# Side-chain changes in a minibinder against a DUF1653 protein

The target is a DUF1653 domain-containing protein from Eubacteriales.

Target sequence: MNGQLPVWYLIQRENKIIQDRGIRMNRQNEHTGIGPGTIVRHFKRETLSAEEKKTNRYLYVVRDMAHHTETGELLVIYQALYEEFGTFARPAEMFFSEVDRVKYPEIRQRMRFEAVSS

Starting binder sequence: MTFEEEFERKLIERLAILLHIQQQGDPEIAANHAEPLGPYIERWAAERERRGLGEPSELSRQLKEEHERMAAEARRRAEAAAQ

Here is the predicted structure of the unmutated complex.
Amino acid sequence: MNGQLPVWYLIQRENKIIQDRGIRMNRQNEHTGIGPGTIVRHFKRETLSAEEKKTNRYLYVVRDMAHHTETGELLVIYQALYEEFGTFARPAEMFFSEVDRVKYPEIRQRMRFEAVSS
Amino acid sequence: MTFEEEFERKLIERLAILLHIQQQGDPEIAANHAEPLGPYIERWAAERERRGLGEPSELSRQLKEEHERMAAEARRRAEAAAQ
């Protein structure tokens, strides 16, 4: 008879969901390798002090892609790797867009979100 | 979902993400992800006490212990990578 499931099994099962989504989406992602499982940085991370960079502030993991049921828009679902670990949705058009150079002329990062591990 | 079930779900998810970051080979990011989970767990424990909910579940206790182990491992890997 099975007793209590081991806690590490529960963690690995949840981890597998992340990995499985990434495998399925990589071939269909027009945005060069950013999809579920990708760790990304937002451009405001380069404005952080040296002390603030000792945290994961402005780092995220892409969790999923979803369609907005009313507009049909593709949404990127992503989660903060810091503080309260909030989950957010952003239209893919905005997520994969370039930094506004007029508004942020001092920013060196080209895309609003860039993969950390690539 | 109960107060305790929400904690259990959230912590399982956060530790799964920690494992994922380690699998990506990002030890500094992993350590930095694990660090704020400690204060979160402490705030949850304090709120649990304020509500008078008695002893935490066995799963909640095991998740706290697993976090401690995974955080220590993440810190060790980050220190080794900084060599």

Every structure and binding outcome here comes from computation rather than experiment.

## 1. E13Y+A16T

The modelled interaction of the E13Y+A16T mutant loses much strength against the starting design, which remains the current lead. In binder helix 1, Glu13 forms a salt bridge with target Arg63. Tyrosine hydrogen-bonds to target Arg63 and Gln79 but cannot pair charges. Nearby, threonine lacks Ala16's contact with target Ile11 and its backbone hydrogen bond to target Asn15. Either change could be responsible.

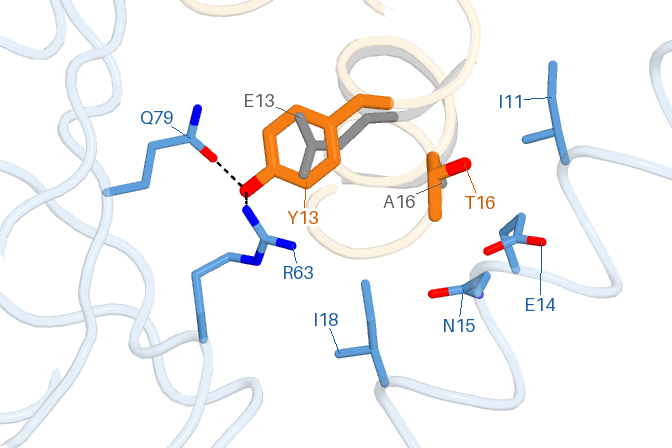
E13Y+A16T beside target Glu14, Asn15, Arg63 and Gln79, with old side chains gray, new ones orange and target residues blue. The close-ups each come from a single predicted structure, whose polar contacts are dashed; the text follows the consensus of the predictions, so the two can differ.

## 2. R14Y+N32R

Mutant R14Y+N32R behaves in the model as a compromised binder. Tyr14 in helix 1 rests against target Phe85, as the arginine does. In helix 2, Arg32 retains Asn32's hydrogen bond to target Asn56 but brings a positive charge close to target Arg45. Repulsion is a plausible cost, although the two changes are not separated.

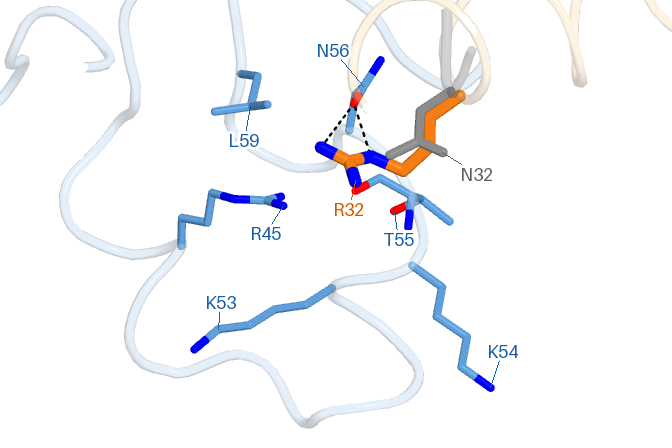
N32R near target Arg45, Lys54, Thr55 and Asn56.

## 3. E28D+L63H

E28D+L63H is expected to lower affinity sharply. In the current lead, Glu28 of helix 2 only grazes target Asn56, while Leu63 of helix 3 lies against target Val7. A polar histidine may suit that hydrophobic contact poorly, but the mutant cannot be placed reliably on the target, so the cause stays uncertain.

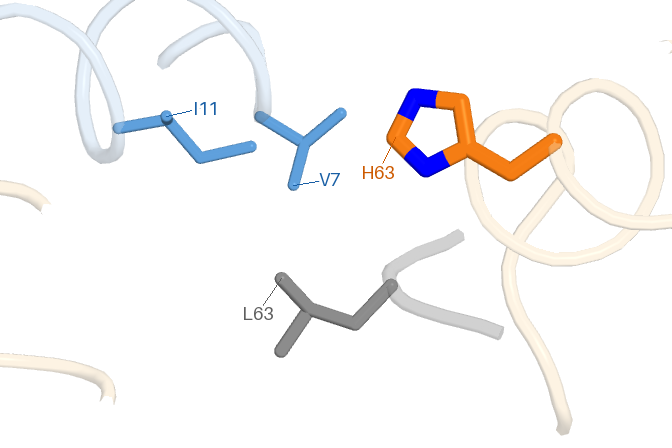
L63H near target Val7 and Ile11, with the mutant superimposed on the current lead's pose.

## 4. Y40W+Q62D

The predicted interaction of the Y40W+Q62D mutant gains strength over the current lead. Tyr40 in helix 2 has no lasting contact with the target, whereas tryptophan reaches target Glu84 and Phe85. In helix 3, Asp62 touches target Val7 as the glutamine does. The larger ring covering the target loop is the likelier source of the gain, though neither change is tested alone. Both are carried forward in the new lead.

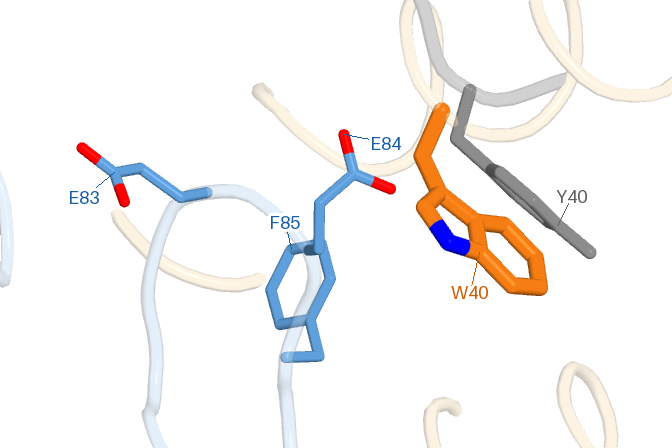
Y40W beside target Glu83, Glu84 and Phe85.

## 5. E13Y

Mutant E13Y is modelled as a weaker binder than the current lead. The helix 1 tyrosine contacts target Glu14, Ile18, Arg63 and Gln79 and removes a like-charge encounter with that glutamate. However, the salt bridge to target Arg63 gives way to a hydrogen bond. With the change now isolated, the charge pair appears to be worth more than the added packing.

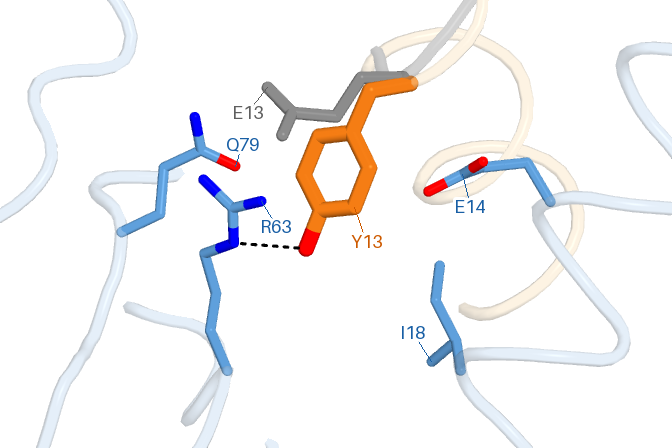
E13Y among target Glu14, Ile18, Arg63 and Gln79.

## 6. L19I

L19I is expected to leave affinity essentially intact, and the current lead stands. Leu19 in helix 1 lies against target Trp8 and Asn15, and isoleucine keeps both while adding target Ile11. The site seems to accept either branching of a similarly sized hydrophobic side chain.

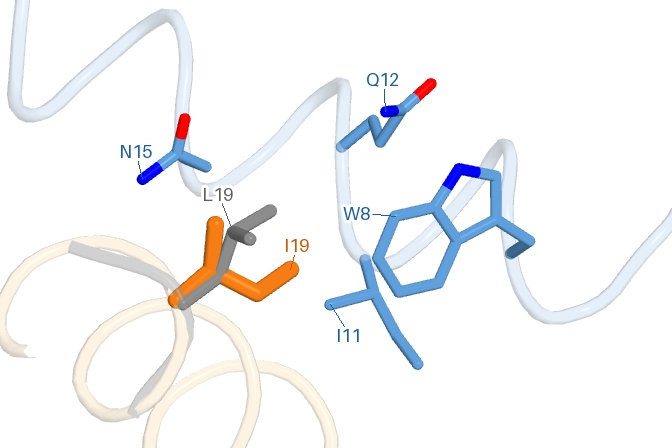
L19I beside target Trp8, Ile11 and Asn15.

## 7. I17R+I29Y

The computed interaction of the I17R+I29Y mutant is far weaker than that of the current lead. Ile17 in helix 1 normally meets target Val61 and Arg63. Ile29 in helix 2 touches target Leu59 and makes a backbone hydrogen bond to target Asn56. Arginine might be repelled by target Arg63, and tyrosine might crowd its site, but with no dependable model of this complex both ideas are conjecture.

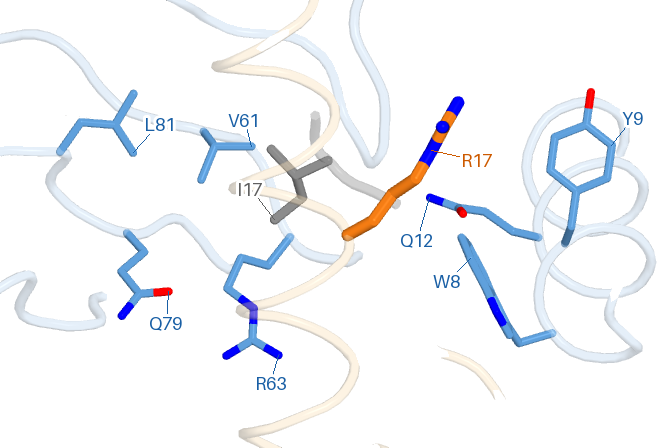
I17R with target residues including Val61, Arg63, Gln79 and Leu81.

## 8. A16T+E66F

Mutant A16T+E66F is predicted to be a compromised binder. Phe66 in helix 3 keeps the glutamate's contacts with target Val7 and Ile11 and adds target Trp8. In helix 1, Thr16 again lacks the backbone hydrogen bond to target Asn15. That recurrence suggests a branched side chain fits poorly here, although Phe66 may share the blame.

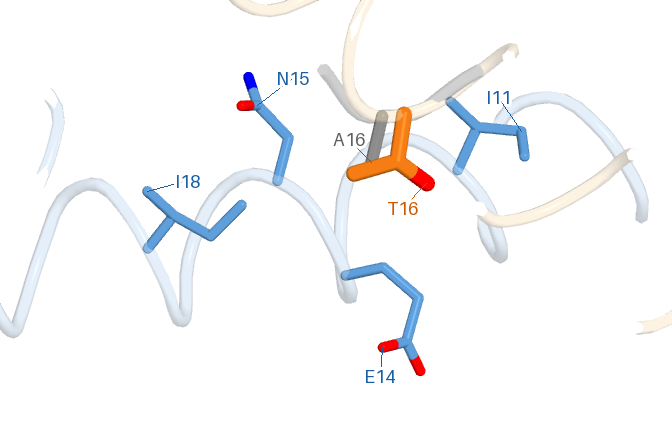
A16T facing target Ile11, Glu14, Asn15 and Ile18.

## 9. L19Q

L19Q is expected to leave affinity about where it is. The helix 1 glutamine gives up leucine's contact with target Trp8, touches target Ile11 and hydrogen-bonds to target Asn15. Binder Ala16 loses its own backbone bond to that asparagine, so one polar contact may offset the other. The change is not retained.

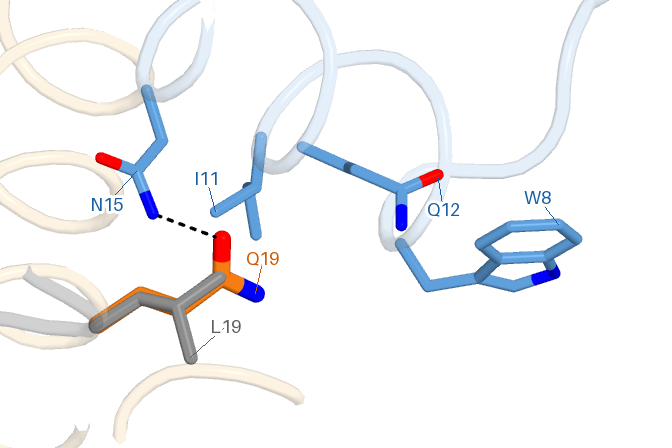
L19Q beside target Trp8, Ile11 and Asn15.

## 10. R14Q+E66K

The modelled interaction of the R14Q+E66K mutant roughly keeps the strength of the current lead, without replacing it. Gln14 in helix 1 still lies against target Phe85 but lacks arginine's hydrogen bond to that residue's backbone. In helix 3, Lys66 keeps the contact with target Val7 and trades target Ile11 for Trp8. These partners are uncharged, which may explain why charge reversal is tolerated.

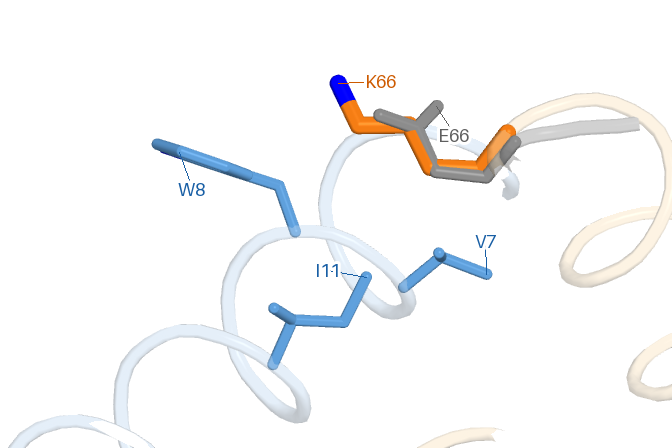
E66K near target Val7, Trp8 and Ile11.

## 11. E5D+A16I

Mutant E5D+A16I behaves in the model as a severely compromised binder. Both changes lie in helix 1, where position 5 makes no persistent target contact with either acid. Ile16 touches target Ile11 and Glu14 but loses alanine's packing and backbone hydrogen bond with target Asn15. Binder Ile12 also parts from target Leu10 and Glu14. Bulk at position 16 probably holds the binder and target helices apart.

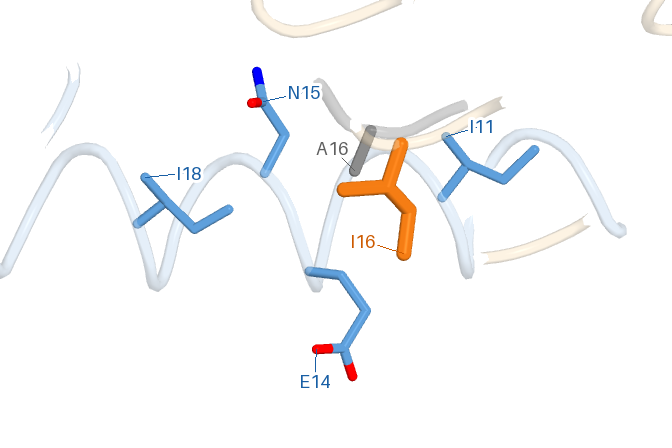
A16I facing target Ile11, Glu14, Asn15 and Ile18.

## 12. L15F+A16L

L15F+A16L is expected to lower affinity greatly. In helix 1, Phe15 fails to keep leucine's contact with target Ile11, and Leu16 retains target Glu14 but loses target Asn15. The binder shifts on the target, and its Glu13 salt bridge to target Arg63 breaks. This fits crowding at position 16, though the phenylalanine may contribute.

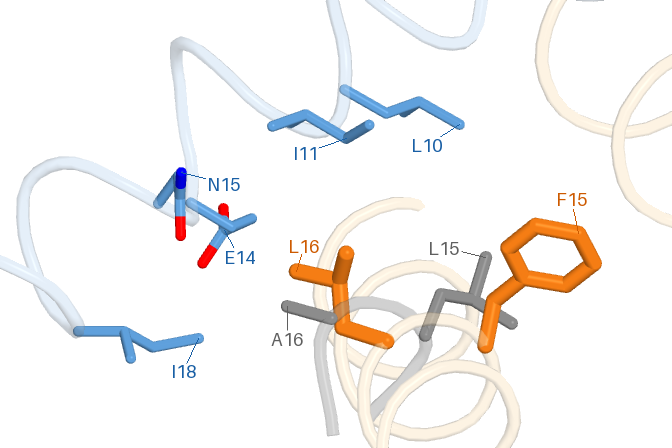
L15F+A16L beside target Leu10, Ile11, Glu14 and Asn15.

## 13. P36A

The predicted interaction of the P36A mutant gains strength over the current lead. Proline and alanine both merely brush target Phe85, so direct contact does not explain the gain. Position 36 lies within helix 2, where alanine restores the backbone NH that proline lacks and may let the helix settle better. Consistent with this, binder Ile29 reaches target Val116 and binder Asn32 regains a hydrogen bond to target Asn56. The mutant becomes the current lead.

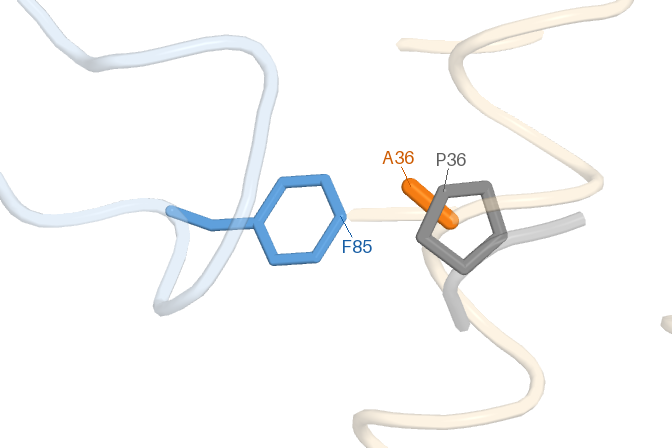
P36A next to target Phe85.

## 14. Q24S+R69S

Mutant Q24S+R69S is modelled as about equivalent to the current lead and is not adopted. Shortening Gln24 in helix 1 leaves only a glancing contact with target Ile39. Position 69 in helix 3 has no consistent target partner before or after. Neither original side chain appears to contribute much.

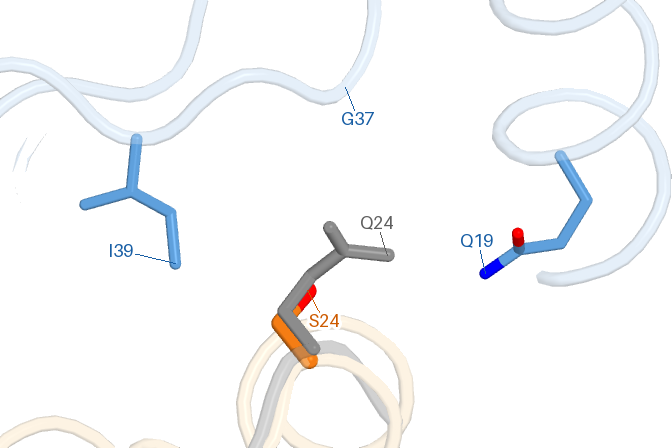
Q24S near target Gln19, Gly37 and Ile39.

## 15. A16S

A16S is expected to leave affinity intact, and the current lead keeps its alanine. Serine preserves helix 1's contacts with target Glu14 and Asn15, including the backbone hydrogen bond, and adds target Ile11. Set beside the mutants carrying threonine, isoleucine or leucine, this suggests that size matters more than polarity at position 16.

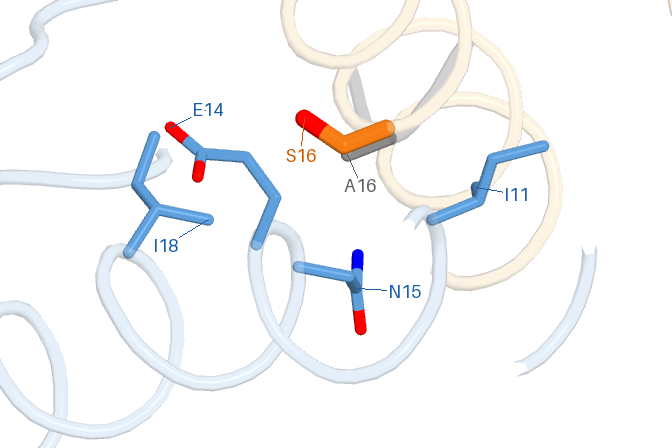
A16S facing target Ile11, Glu14, Asn15 and Ile18.

## 16. A36E

The computed interaction of the A36E mutant roughly matches that of the current lead, which stays in place. Where alanine in helix 2 skims target Phe85, glutamate lies against target Tyr82, Glu83 and Phe85 and hydrogen-bonds to the backbone of target Glu83. Binder Ile29 meanwhile loses target Val116. The extra contacts bring no clear advantage, suggesting that the earlier gain here comes from removing proline.

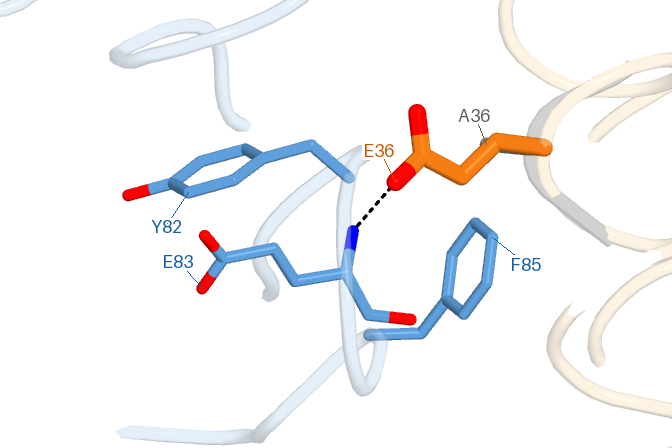
A36E beside target Tyr82, Glu83 and Phe85.

## The final design and what the target favors

The best design overall is the starting binder with P36A+Y40W+Q62D. It is predicted to bind far better than the start, and its interface is modelled with confidence.

Final binder sequence: MTFEEEFERKLIERLAILLHIQQQGDPEIAANHAEALGPWIERWAAERERRGLGEPSELSRDLKEEHERMAAEARRRAEAAAQ

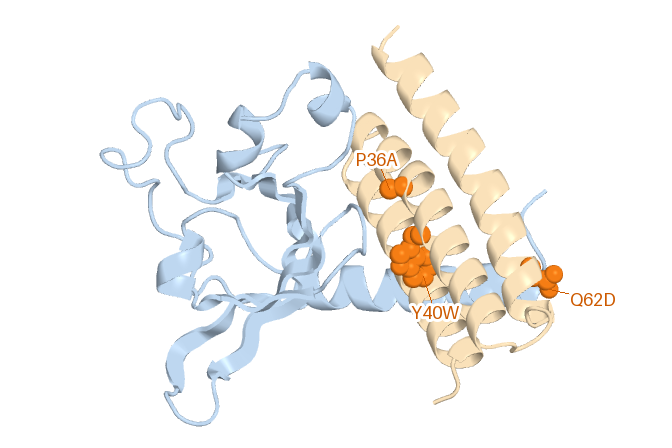
The final complex, with the target pale blue, the binder pale orange and the side chains of P36A+Y40W+Q62D as orange spheres.

In binder helix 1, the predictions favor a small residue, alanine or serine, at position 16 against target Glu14 and Asn15, and glutamate at position 13 to pair with target Arg63. Around them, binder Ile12 and Leu15 cover target Leu10 and Ile11, while binder His20 and Gln23 supply hydrogen bonds, though none of these four is tested on its own.

In helix 2, the predictions favor replacing proline at position 36, with alanine and glutamate serving about equally. They probably also favor a large aromatic at position 40 against target Glu84 and Phe85. Binder positions 19, 24 and 69 tolerate the changes tried, as do 14 and 66 in the combination R14Q+E66K.

The models most consistently disfavor branched or bulky residues at position 16 and tyrosine in place of the salt-bridging Glu13. Paired changes argue more tentatively for keeping aliphatic residues at binder positions 17, 29 and 63, and against placing a positive charge near target Arg45. Across this surface, a close fit and complementary charge appear to matter more than simply adding contacts.